# Mutating a nanobody against a UPF0033 domain-containing protein

The target, a UPF0033 domain-containing protein from Alphaproteobacteria, possibly a single domain of it: MIRPKLTALTMIMTADVELNLTGMKCPLPVLKARRQINQMAPRSVLKVTADDPAAPLDFEHFCHTGGHDLLSSTEQAGTFTFHIAKSPN

The starting binder, a nanobody of 118 residues: QVQLVETGGGLVQPGGSLKLSCAASGSLPDDVAMGWYRQAPGKQRELVATMYGGSPNISEDSVKGRFTISRDNAKNTVYLQMNSLKPEDTAVYYCNADVDDENDDEYWGQGTQVTVSS

The two are predicted to dock like this:
């Protein structure tokens, strides 16, 4: 049994829950993400995909006010991907 | 408690039109985010259109130019006008209402079947 290369595995963020929020405009992406993360265990990871141009700022603010850790924020062809670790509390 | 009821689904030939209605029982705030999702057999539910604060958005590229969302606040009703229907539009269409409050209230309808076939 050959395991995947460690570098490939470590370059891919893992998530406990994934939300595809593309096609949604403010305030829907944050509303949907907040509802989901409130149901998640502390420190678990939510992956969000969105394409609202406001999403990077909105999710940075969401994480700051909610005490969540914005682990990554990336963009590809107008689609943003966020990995958010729920507050330990 | 709010209940959403979809109507207007049915069987239609390719190229035809349907208008879906989603009526809310109970009171919804004017700034509620309402939308239409669809789920075809064996596929994940996908967002089709949203309406927030009087601003419509058609979310699915394959339906842009063919589908229009509108809302009548006086009747607590949102509509999806579907024109130039294709067999690929066959799905159960669900209405959704998402309220920005401390309870994170979200409501879904039971769904209405749309079938586009000869």
């Amino acid at each position: 049994m050959i395991r995947p290369k460690l570098t490939a595995l470590t370059m891919i963020m893992t998530a406990d829950v994934e939300l595809n929020l593309t096609g949604m405009k403010c305030p829907l992406p944050v509303l949907k993400a907040r509802r989901q993360i409130n149901q998640m265990a502390p420190r678990s990871v939510l992956k969000v995909t969105a394409d609202d141009p406001a999403a990077p700022l909105d999710f940075e603010h969401f994480c700051h006010t909610g005490g969540h850790d914005l682990l990554s924020s990336t963009e590809q062809a107008g689609t943003f991907t966020f990995h958010i670790a729920k507050s330990p509390n | 408690q709010v209940q959403l009821v979809e109507t207007g689904g049915g069987l239609v030939q390719p190229g035809g039109s349907l208008k879906l209605s989603c009526a809310a029982s109970g009171s919804l705030p004017d700034d509620v985010a309402m939308g239409w999702y669809r789920q075809a057999p064996g596929k994940q539910r996908e967002l089709v259109a949203t309406m927030y604060g009087g601003s419509p958005n058609i979310s699915e590229d394959s339906v842009k130019g063919r589908f229009t969302i509108s809302r009548d606040n006086a009747k607590n009703t949102v509509y999806l006008q579907m024109n130039s229907l294709k067999p690929e539009d066959t799905a159960v269409y669900y209405c959704n209402a998402d309220v920005d409050d401390e309870n994170d209230d979200e409501y879904w309808g039971q769904g209405t079947q749309v079938t586009v076939s000869s």

The target's site combines loop residues Thr22, Gly23, Met24 and Pro27 with helical residues Leu28, Leu31, Lys32, Arg35, Asn38 and Gln39. Numbering runs sequentially along each chain, without an antibody scheme. None of these binders has been made or tested; structures and outcomes alike are computed.

Each trial mutates the best binder so far, the incumbent, and is judged against it.

## Glycine in place of Asp104

The binder's Asp104, in CDR3, forms a salt bridge with the target's Arg34, hydrogen-bonds to Asn38, and meets Arg35 through packing and a backbone hydrogen bond. Would the binder be predicted to bind better or worse with glycine here?

Better, and this variant becomes the incumbent. Only the backbone bond to Arg35 survives, so the contacts do not explain the gain. Glycine's flexibility may help the loop settle.

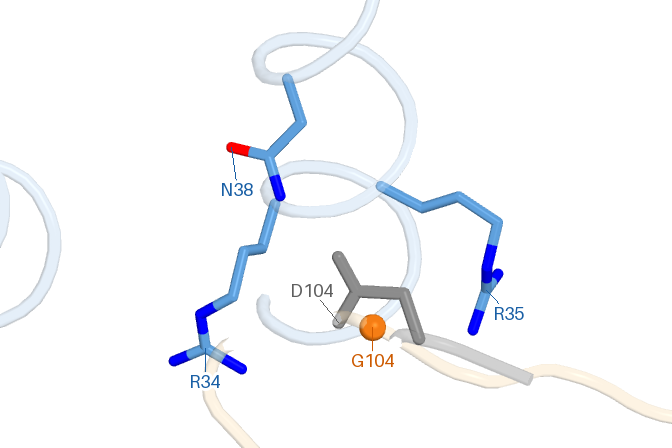
Glycine in place of Asp104 near target Arg34, Arg35 and Asn38, with the old side chain gray, the new residue orange and the target blue. Only one of the repeated predictions is pictured each time, with dashes for its possible hydrogen bonds; a bond that most other predictions lack is treated as absent in the text.

## Tyrosine in place of Asn57, tryptophan in place of Ser59

In CDR2, Asn57 rests against the target's Lys25, while Ser59 packs against target Gly23 and hydrogen-bonds to its backbone. Which prediction fits: stronger binder, weaker binder, or no change?

A much weaker binder, with no reliable pose. Two large rings may crowd the target's loop, though neither can be singled out.

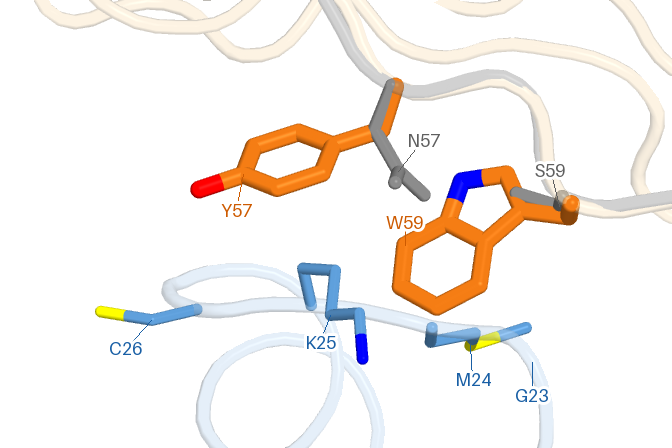
Overlay of tyrosine at 57 and tryptophan at 59, beside target Gly23, Met24 and Lys25.

## Tyrosine in place of Asp98, glutamates in place of Asp101 and Asp105

Asp98 contacts the target's Leu31 and forms salt bridges with its Lys32 and Arg35. Asp101 only grazes target Arg34, as Asp105 does Arg35. Would you expect a stronger or weaker binder?

Far weaker in the prediction, which finds no dependable arrangement. The glutamates preserve charge, so the bulky, neutral tyrosine is the likelier cause, though it is not tried alone.

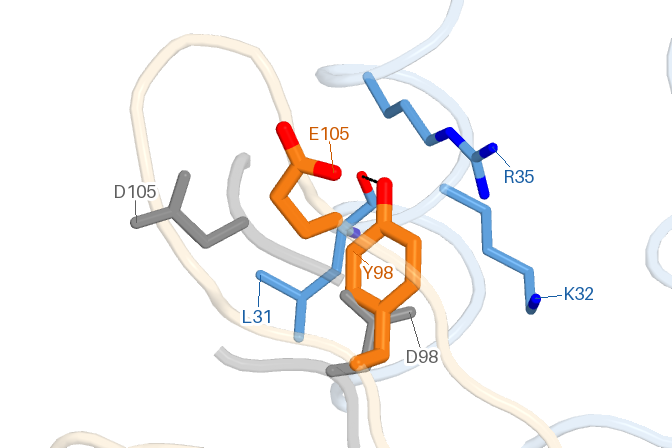
Tyrosine at 98 and glutamate at 105, with target Leu31, Lys32 and Arg35.

## Isoleucine in place of Ala33, valine in place of Asp100

The binder's Ala33, in CDR1, scarcely reaches the target's Pro27 and Leu28. Asp100 lies against target Leu31 and pairs with Arg34. Would modelled binding be better or worse?

Better, and both mutations carry forward. Ile33 packs against target Leu28 and Lys32, Val100 keeps Leu31 without the salt bridge, and the binder's Tyr52 now reaches both leucines. Hydrophobic coverage of those leucines probably helps, but the credit belongs to the pair.

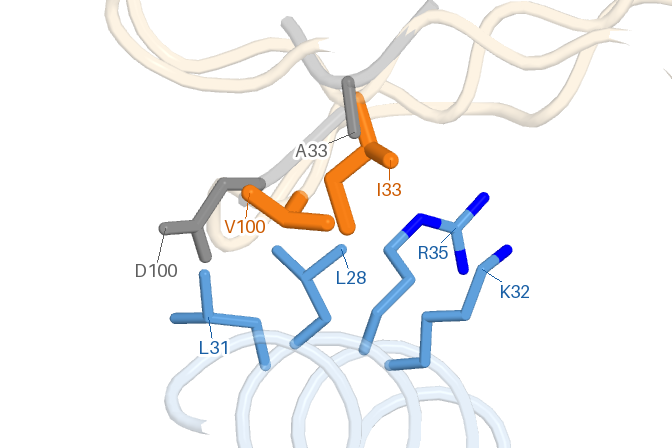
Overlay of isoleucine at 33 and valine at 100, with target Leu28, Leu31 and Lys32.

## Valine in place of Tyr52, glutamine in place of Ser59, glutamate in place of Val99

Tyr52 covers the target's Pro27, Leu28 and Leu31, Ser59 holds its Gly23, and Val99 makes a backbone hydrogen bond to its Arg35. Is the predicted result a stronger binder, a weaker one, or unchanged?

Much weaker. Val52 merely brushes target Pro27 and Leu28, Gln59 moves to Lys25, and Glu99 hardly meets Arg35. New salt bridges elsewhere apparently cannot offset the lost packing and hydrogen bonds.

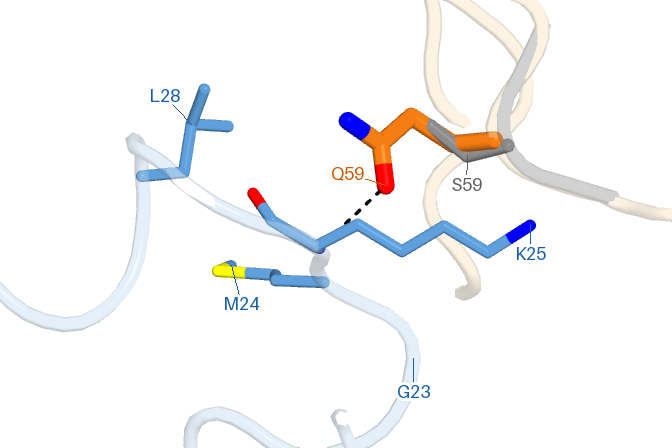
Overlay of glutamine at 59, with target Gly23, Met24 and Lys25.

## Tyrosine in place of Ile33, threonine in place of Asn57

Ile33 sits against the target's Leu28 and Lys32. Asn57 now hydrogen-bonds to the backbone of target Gly23 as well as touching Lys25. Would you call the predicted result stronger or weaker?

Far weaker, and no trustworthy pose emerges. Tyrosine may be too large for the space beside target Leu28, and threonine may also contribute.

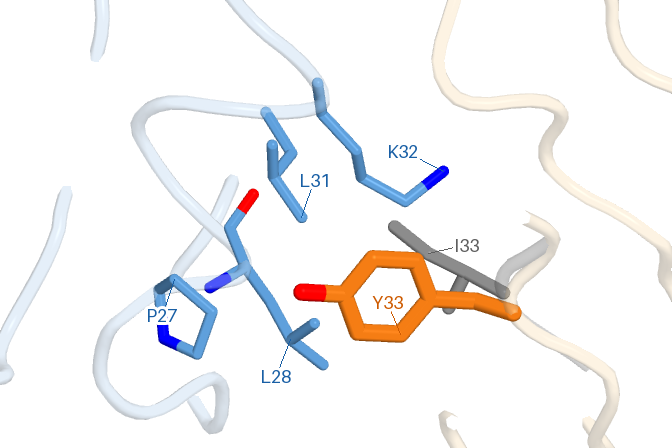
Overlay of tyrosine at 33, with target Pro27, Leu28, Leu31 and Lys32.

## Alanine in place of Val100, tyrosine in place of Gly104

Val100 packs against the target's Leu31, and Gly104 skims its Arg35 and Gln39. Should these mutations make predicted binding better or worse?

Worse. Ala100 still meets target Leu31, and Tyr104 adds packing with Leu31 and Arg34 and a backbone bond to Arg35. However, the binder's Thr50 and Tyr52 leave target Leu28, which may cost more than the new contacts return.

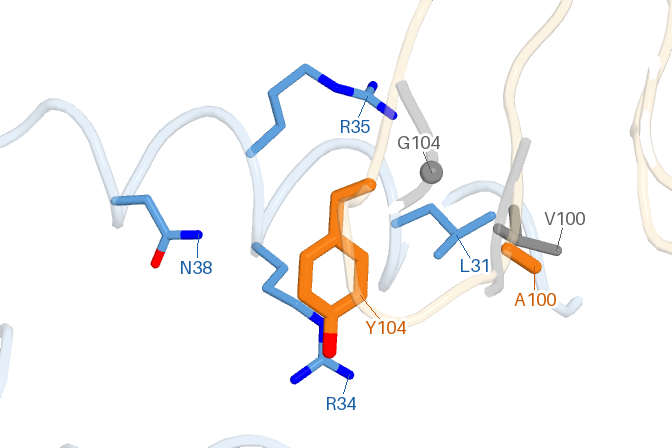
Overlay of alanine at 100 and tyrosine at 104, with target Leu31, Arg34 and Arg35.

## Leucine in place of Ser59, glutamine in place of Glu106

Ser59 bonds to the backbone of target Gly23, and Glu106 forms a salt bridge with target Lys32. Which bin suits the prediction: stronger, weaker, or no change?

Weaker by a wide margin, with no convincing placement. Leucine lacks serine's hydroxyl and glutamine lacks glutamate's charge, and either loss could matter.

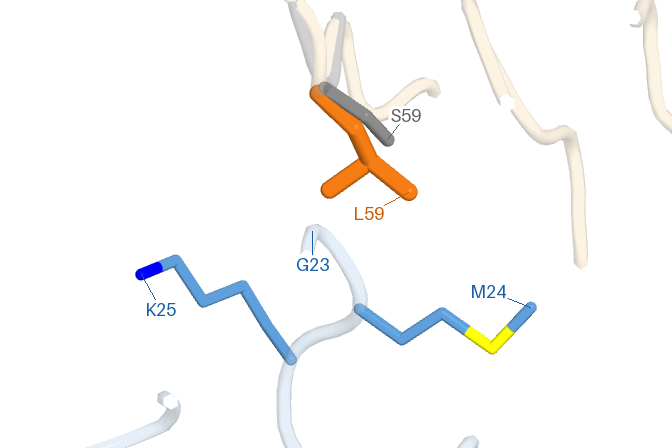
Overlay of leucine at 59, with target Gly23, Met24 and Lys25.

## Lysine in place of Asn57

Asn57 contacts the target's Gly23 backbone and Lys25. If lysine alone is substituted, is the modelled binder stronger or weaker?

Far weaker. Lys57 still touches target Lys25, but the Gly23 bond disappears and the pose shifts, taking the binder's Thr50 and Tyr52 off target Leu28. Asparagine's short, neutral amide probably fits this loop, whereas lysine brings like charges together.

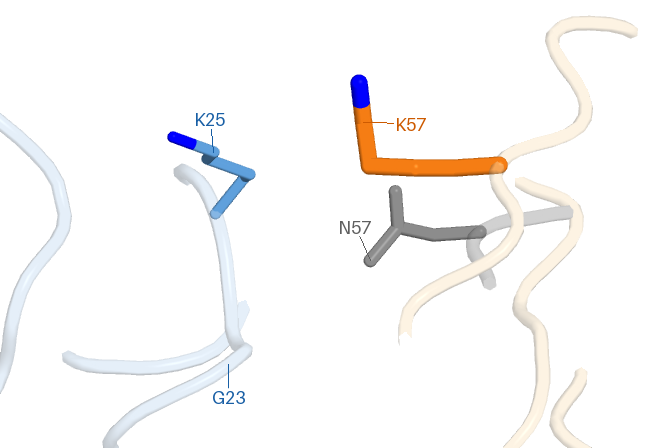
Lysine at 57, with target Gly23 and Lys25.

## Phenylalanine in place of Ser59, tyrosines in place of Val100 and Asp105

Ser59 meets the target's Gly23, Val100 meets its Leu31, and Asp105 is at the edge of its Arg35. Would three aromatic residues be predicted to bind better or worse?

Much worse; the complex cannot be modelled with confidence. The causes are entangled, but this is another larger residue at 59, where crowding is plausible.

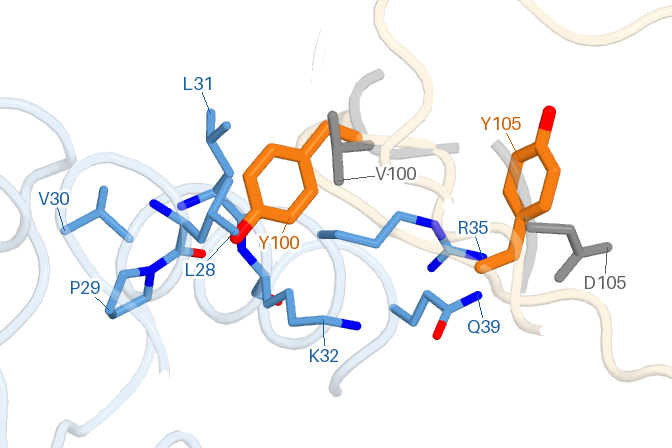
Overlay of tyrosines at 100 and 105, with target Leu31, Lys32, Arg35 and Gln39.

## Glutamine in place of Tyr52, isoleucine in place of Asp98, aspartate in place of Glu106

Tyr52 spans the target's Pro27, Leu28 and Leu31, while Asp98 and Glu106 both pair with its Lys32. Does the prediction say stronger, weaker, or no change?

Far weaker. The binder shifts, and Gln52 only just reaches target Pro27. Ile98 packs against target Leu31 and Lys32, and Asp106 retains the salt bridge. Losing the aromatic ring may matter most, though that is not isolated.

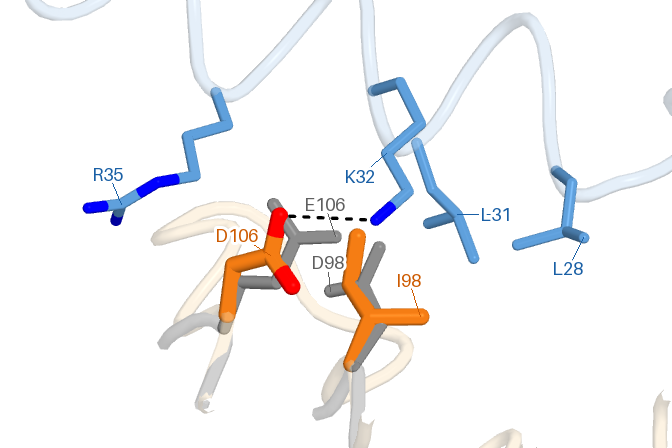
Overlay of isoleucine at 98 and aspartate at 106, with target Leu31, Lys32 and Arg35.

## Threonine in place of Asp98

Asp98 forms a salt bridge with the target's Lys32. With only this mutation, would you expect a stronger or weaker binder?

Neither; predicted binding is comparable, and the incumbent stays. In a shifted pose, Thr98 packs against target Leu28 and Leu31, and the binder's Tyr37 hydrogen-bonds to target Lys32. The charge at 98 seems dispensable when a small residue makes other contacts.

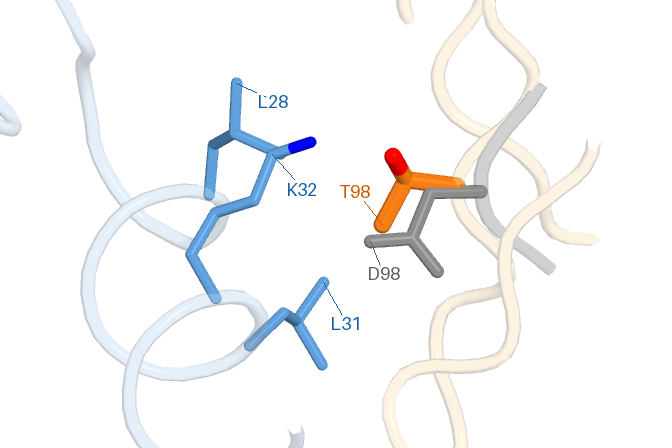
Overlay of threonine at 98, with target Leu28, Leu31 and Lys32.

## Tryptophan in place of Tyr52

Tyr52 lies across the target's Pro27, Leu28 and Leu31. Is a larger ring predicted to bind better or worse?

Worse. Trp52 keeps target Pro27 and Leu28 but misses Leu31, and the binder's Thr50 loses target Leu28. Shape appears to count here, beyond simply being aromatic.

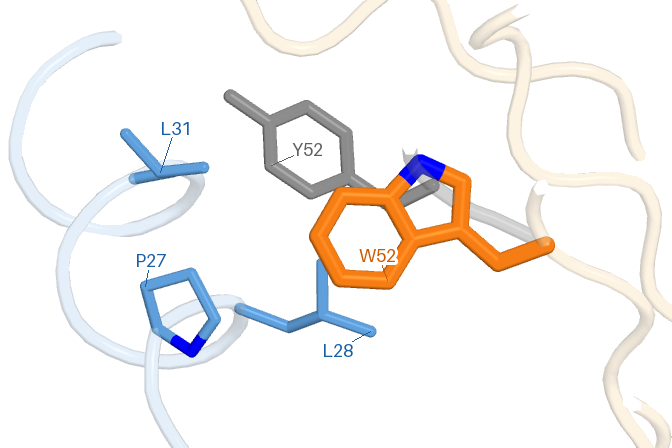
Tryptophan at 52, with target Pro27, Leu28 and Leu31.

## Proline in place of Asn57, glutamine in place of Asp105

Asn57 engages the target's Gly23 and Lys25, whereas Asp105 has only a glancing contact with its Arg35. Where does the modelled variant belong: stronger, weaker, or unchanged?

Weaker. Pro57 makes no lasting contact, and the binder's Ser59 also releases target Gly23. Gln105 stays peripheral. Proline may distort CDR2, outweighing the contacts CDR3 gains with target Arg35 and Gln39.

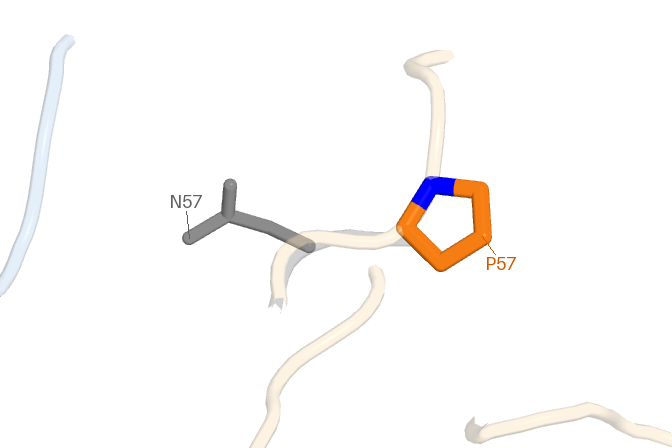
Overlay of proline at 57, with no target residue near enough to draw.

## Tryptophan in place of Val100

Val100 touches the target's Leu31. Would tryptophan here give a stronger or weaker predicted binder?

Weaker. Trp100 reaches target Pro27, Val30 and Leu31, but the pose moves, and the binder's Thr50 and Tyr52 lose target Leu28. The large ring seems to gain its contacts at the expense of the existing fit.

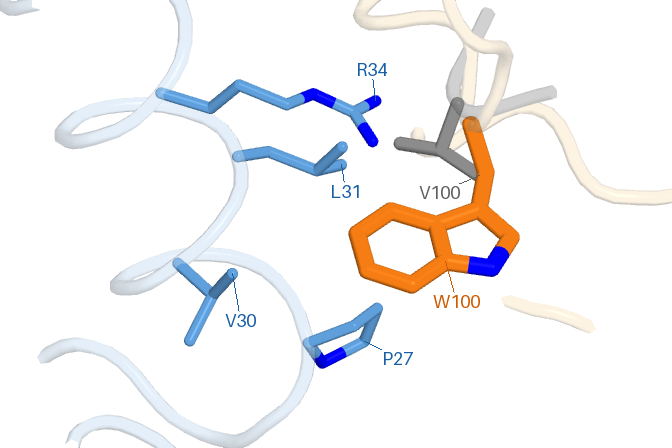
Overlay of tryptophan at 100, with target Pro27, Val30 and Leu31.

## Glycine in place of Pro29, arginine in place of Ser55, tyrosine in place of Asp105

The binder's Pro29 and Ser55 have no persistent target contact, and Asp105 grazes target Arg35. Would computed binding be better or worse?

Better, and the incumbent takes all three. Gly29 and Arg55 remain out of steady contact, and Tyr105 only brushes target Arg35 and Gln39. Elsewhere, the binder's Glu106 gains a salt bridge to target Arg35 and Gly104 a backbone bond to target Gln39, while Asn57 loses its bond to target Gly23. Similar CDR3 gains appear in the proline trial, so contacts alone do not explain the improvement.

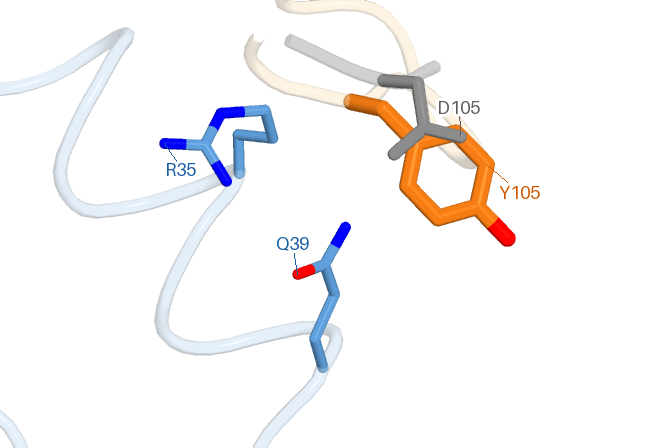
Tyrosine at 105, with target Arg35 and Gln39.

## Leucine in place of Ile33, arginine in place of Asp98

Ile33 packs against the target's Leu28 and Lys32, and Asp98 now pairs with both its Lys32 and Arg35. Is this predicted to strengthen binding, weaken it, or leave it alone?

To weaken it greatly, leaving no credible pose. A long, positive arginine is probably unwelcome beside two positive target residues, though leucine's different branching could contribute.

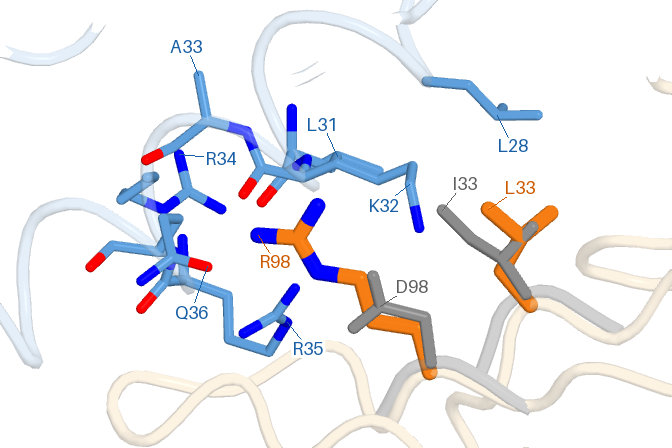
Overlay of leucine at 33 and arginine at 98, with target Leu28, Lys32 and Arg35.

## Valine in place of Ile33, tryptophan in place of Tyr52, threonine in place of Asn57

Ile33 meets the target's Leu28 and Lys32, Tyr52 covers its Leu28 and Leu31, and Asn57 now lightly touches its Gly23. Would you call the modelled result stronger or weaker?

Weaker. The pose shifts: Val33 contacts target Pro27 and Leu28, Trp52 keeps neither leucine and lies on Pro27, and Thr57 has no stable partner. Poorer leucine coverage is a plausible cause, consistent with the earlier tryptophan at 52.

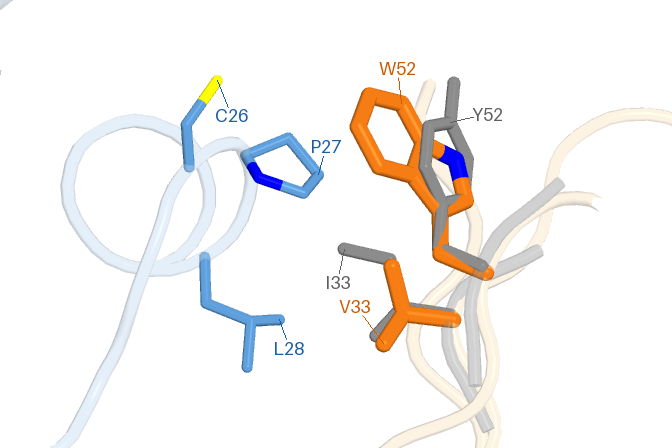
Overlay of valine at 33 and tryptophan at 52, with target Cys26, Pro27 and Leu28.

## What this target wants from a binder

The best design carries Gly29, Ile33, Arg55, Val100, Gly104 and Tyr105. It is predicted to bind far better than the start, with moderate confidence in its interface.

Its sequence: QVQLVETGGGLVQPGGSLKLSCAASGSLGDDVIMGWYRQAPGKQRELVATMYGGRPNISEDSVKGRFTISRDNAKNTVYLQMNSLKPEDTAVYYCNADVVDENGYEYWGQGTQVTVSS

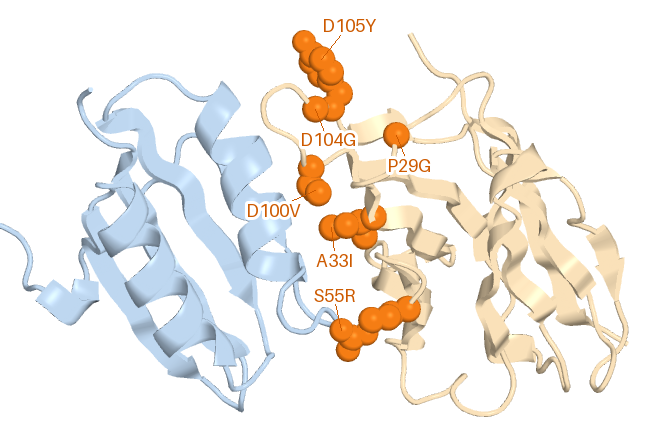
The whole final complex, target pale blue and binder pale orange, with side chains that differ from the start as orange spheres.

The predictions favor closely fitted hydrophobic packing over the target's Leu28 and Leu31, supplied by the binder's Ile33, Thr50, Tyr52 and Val100. Tryptophan at 52 or 100 is disfavored even on its own.

At the target's Gly23 and Met24, the binder's Leu47 provides packing and Ser59 a hydrogen bond to the Gly23 backbone. The predictions favor small, neutral, polar residues in this part of CDR2. Every variant replacing Asn57 or Ser59 fares worse, although only lysine at 57 is tried alone.

The target's Lys32 and Arg35 pair with the binder's Asp98 and Glu106. Threonine is tolerated at 98, but variants with larger residues there fare badly, always alongside other mutations. At 104, glycine is preferred to aspartate, and in the final design its backbone bonds to target Gln39.

The predictions argue against bulk near the target's loop, positive charge facing its lysines and arginines, and extra contacts that pull the binder's Thr50 and Tyr52 off target Leu28.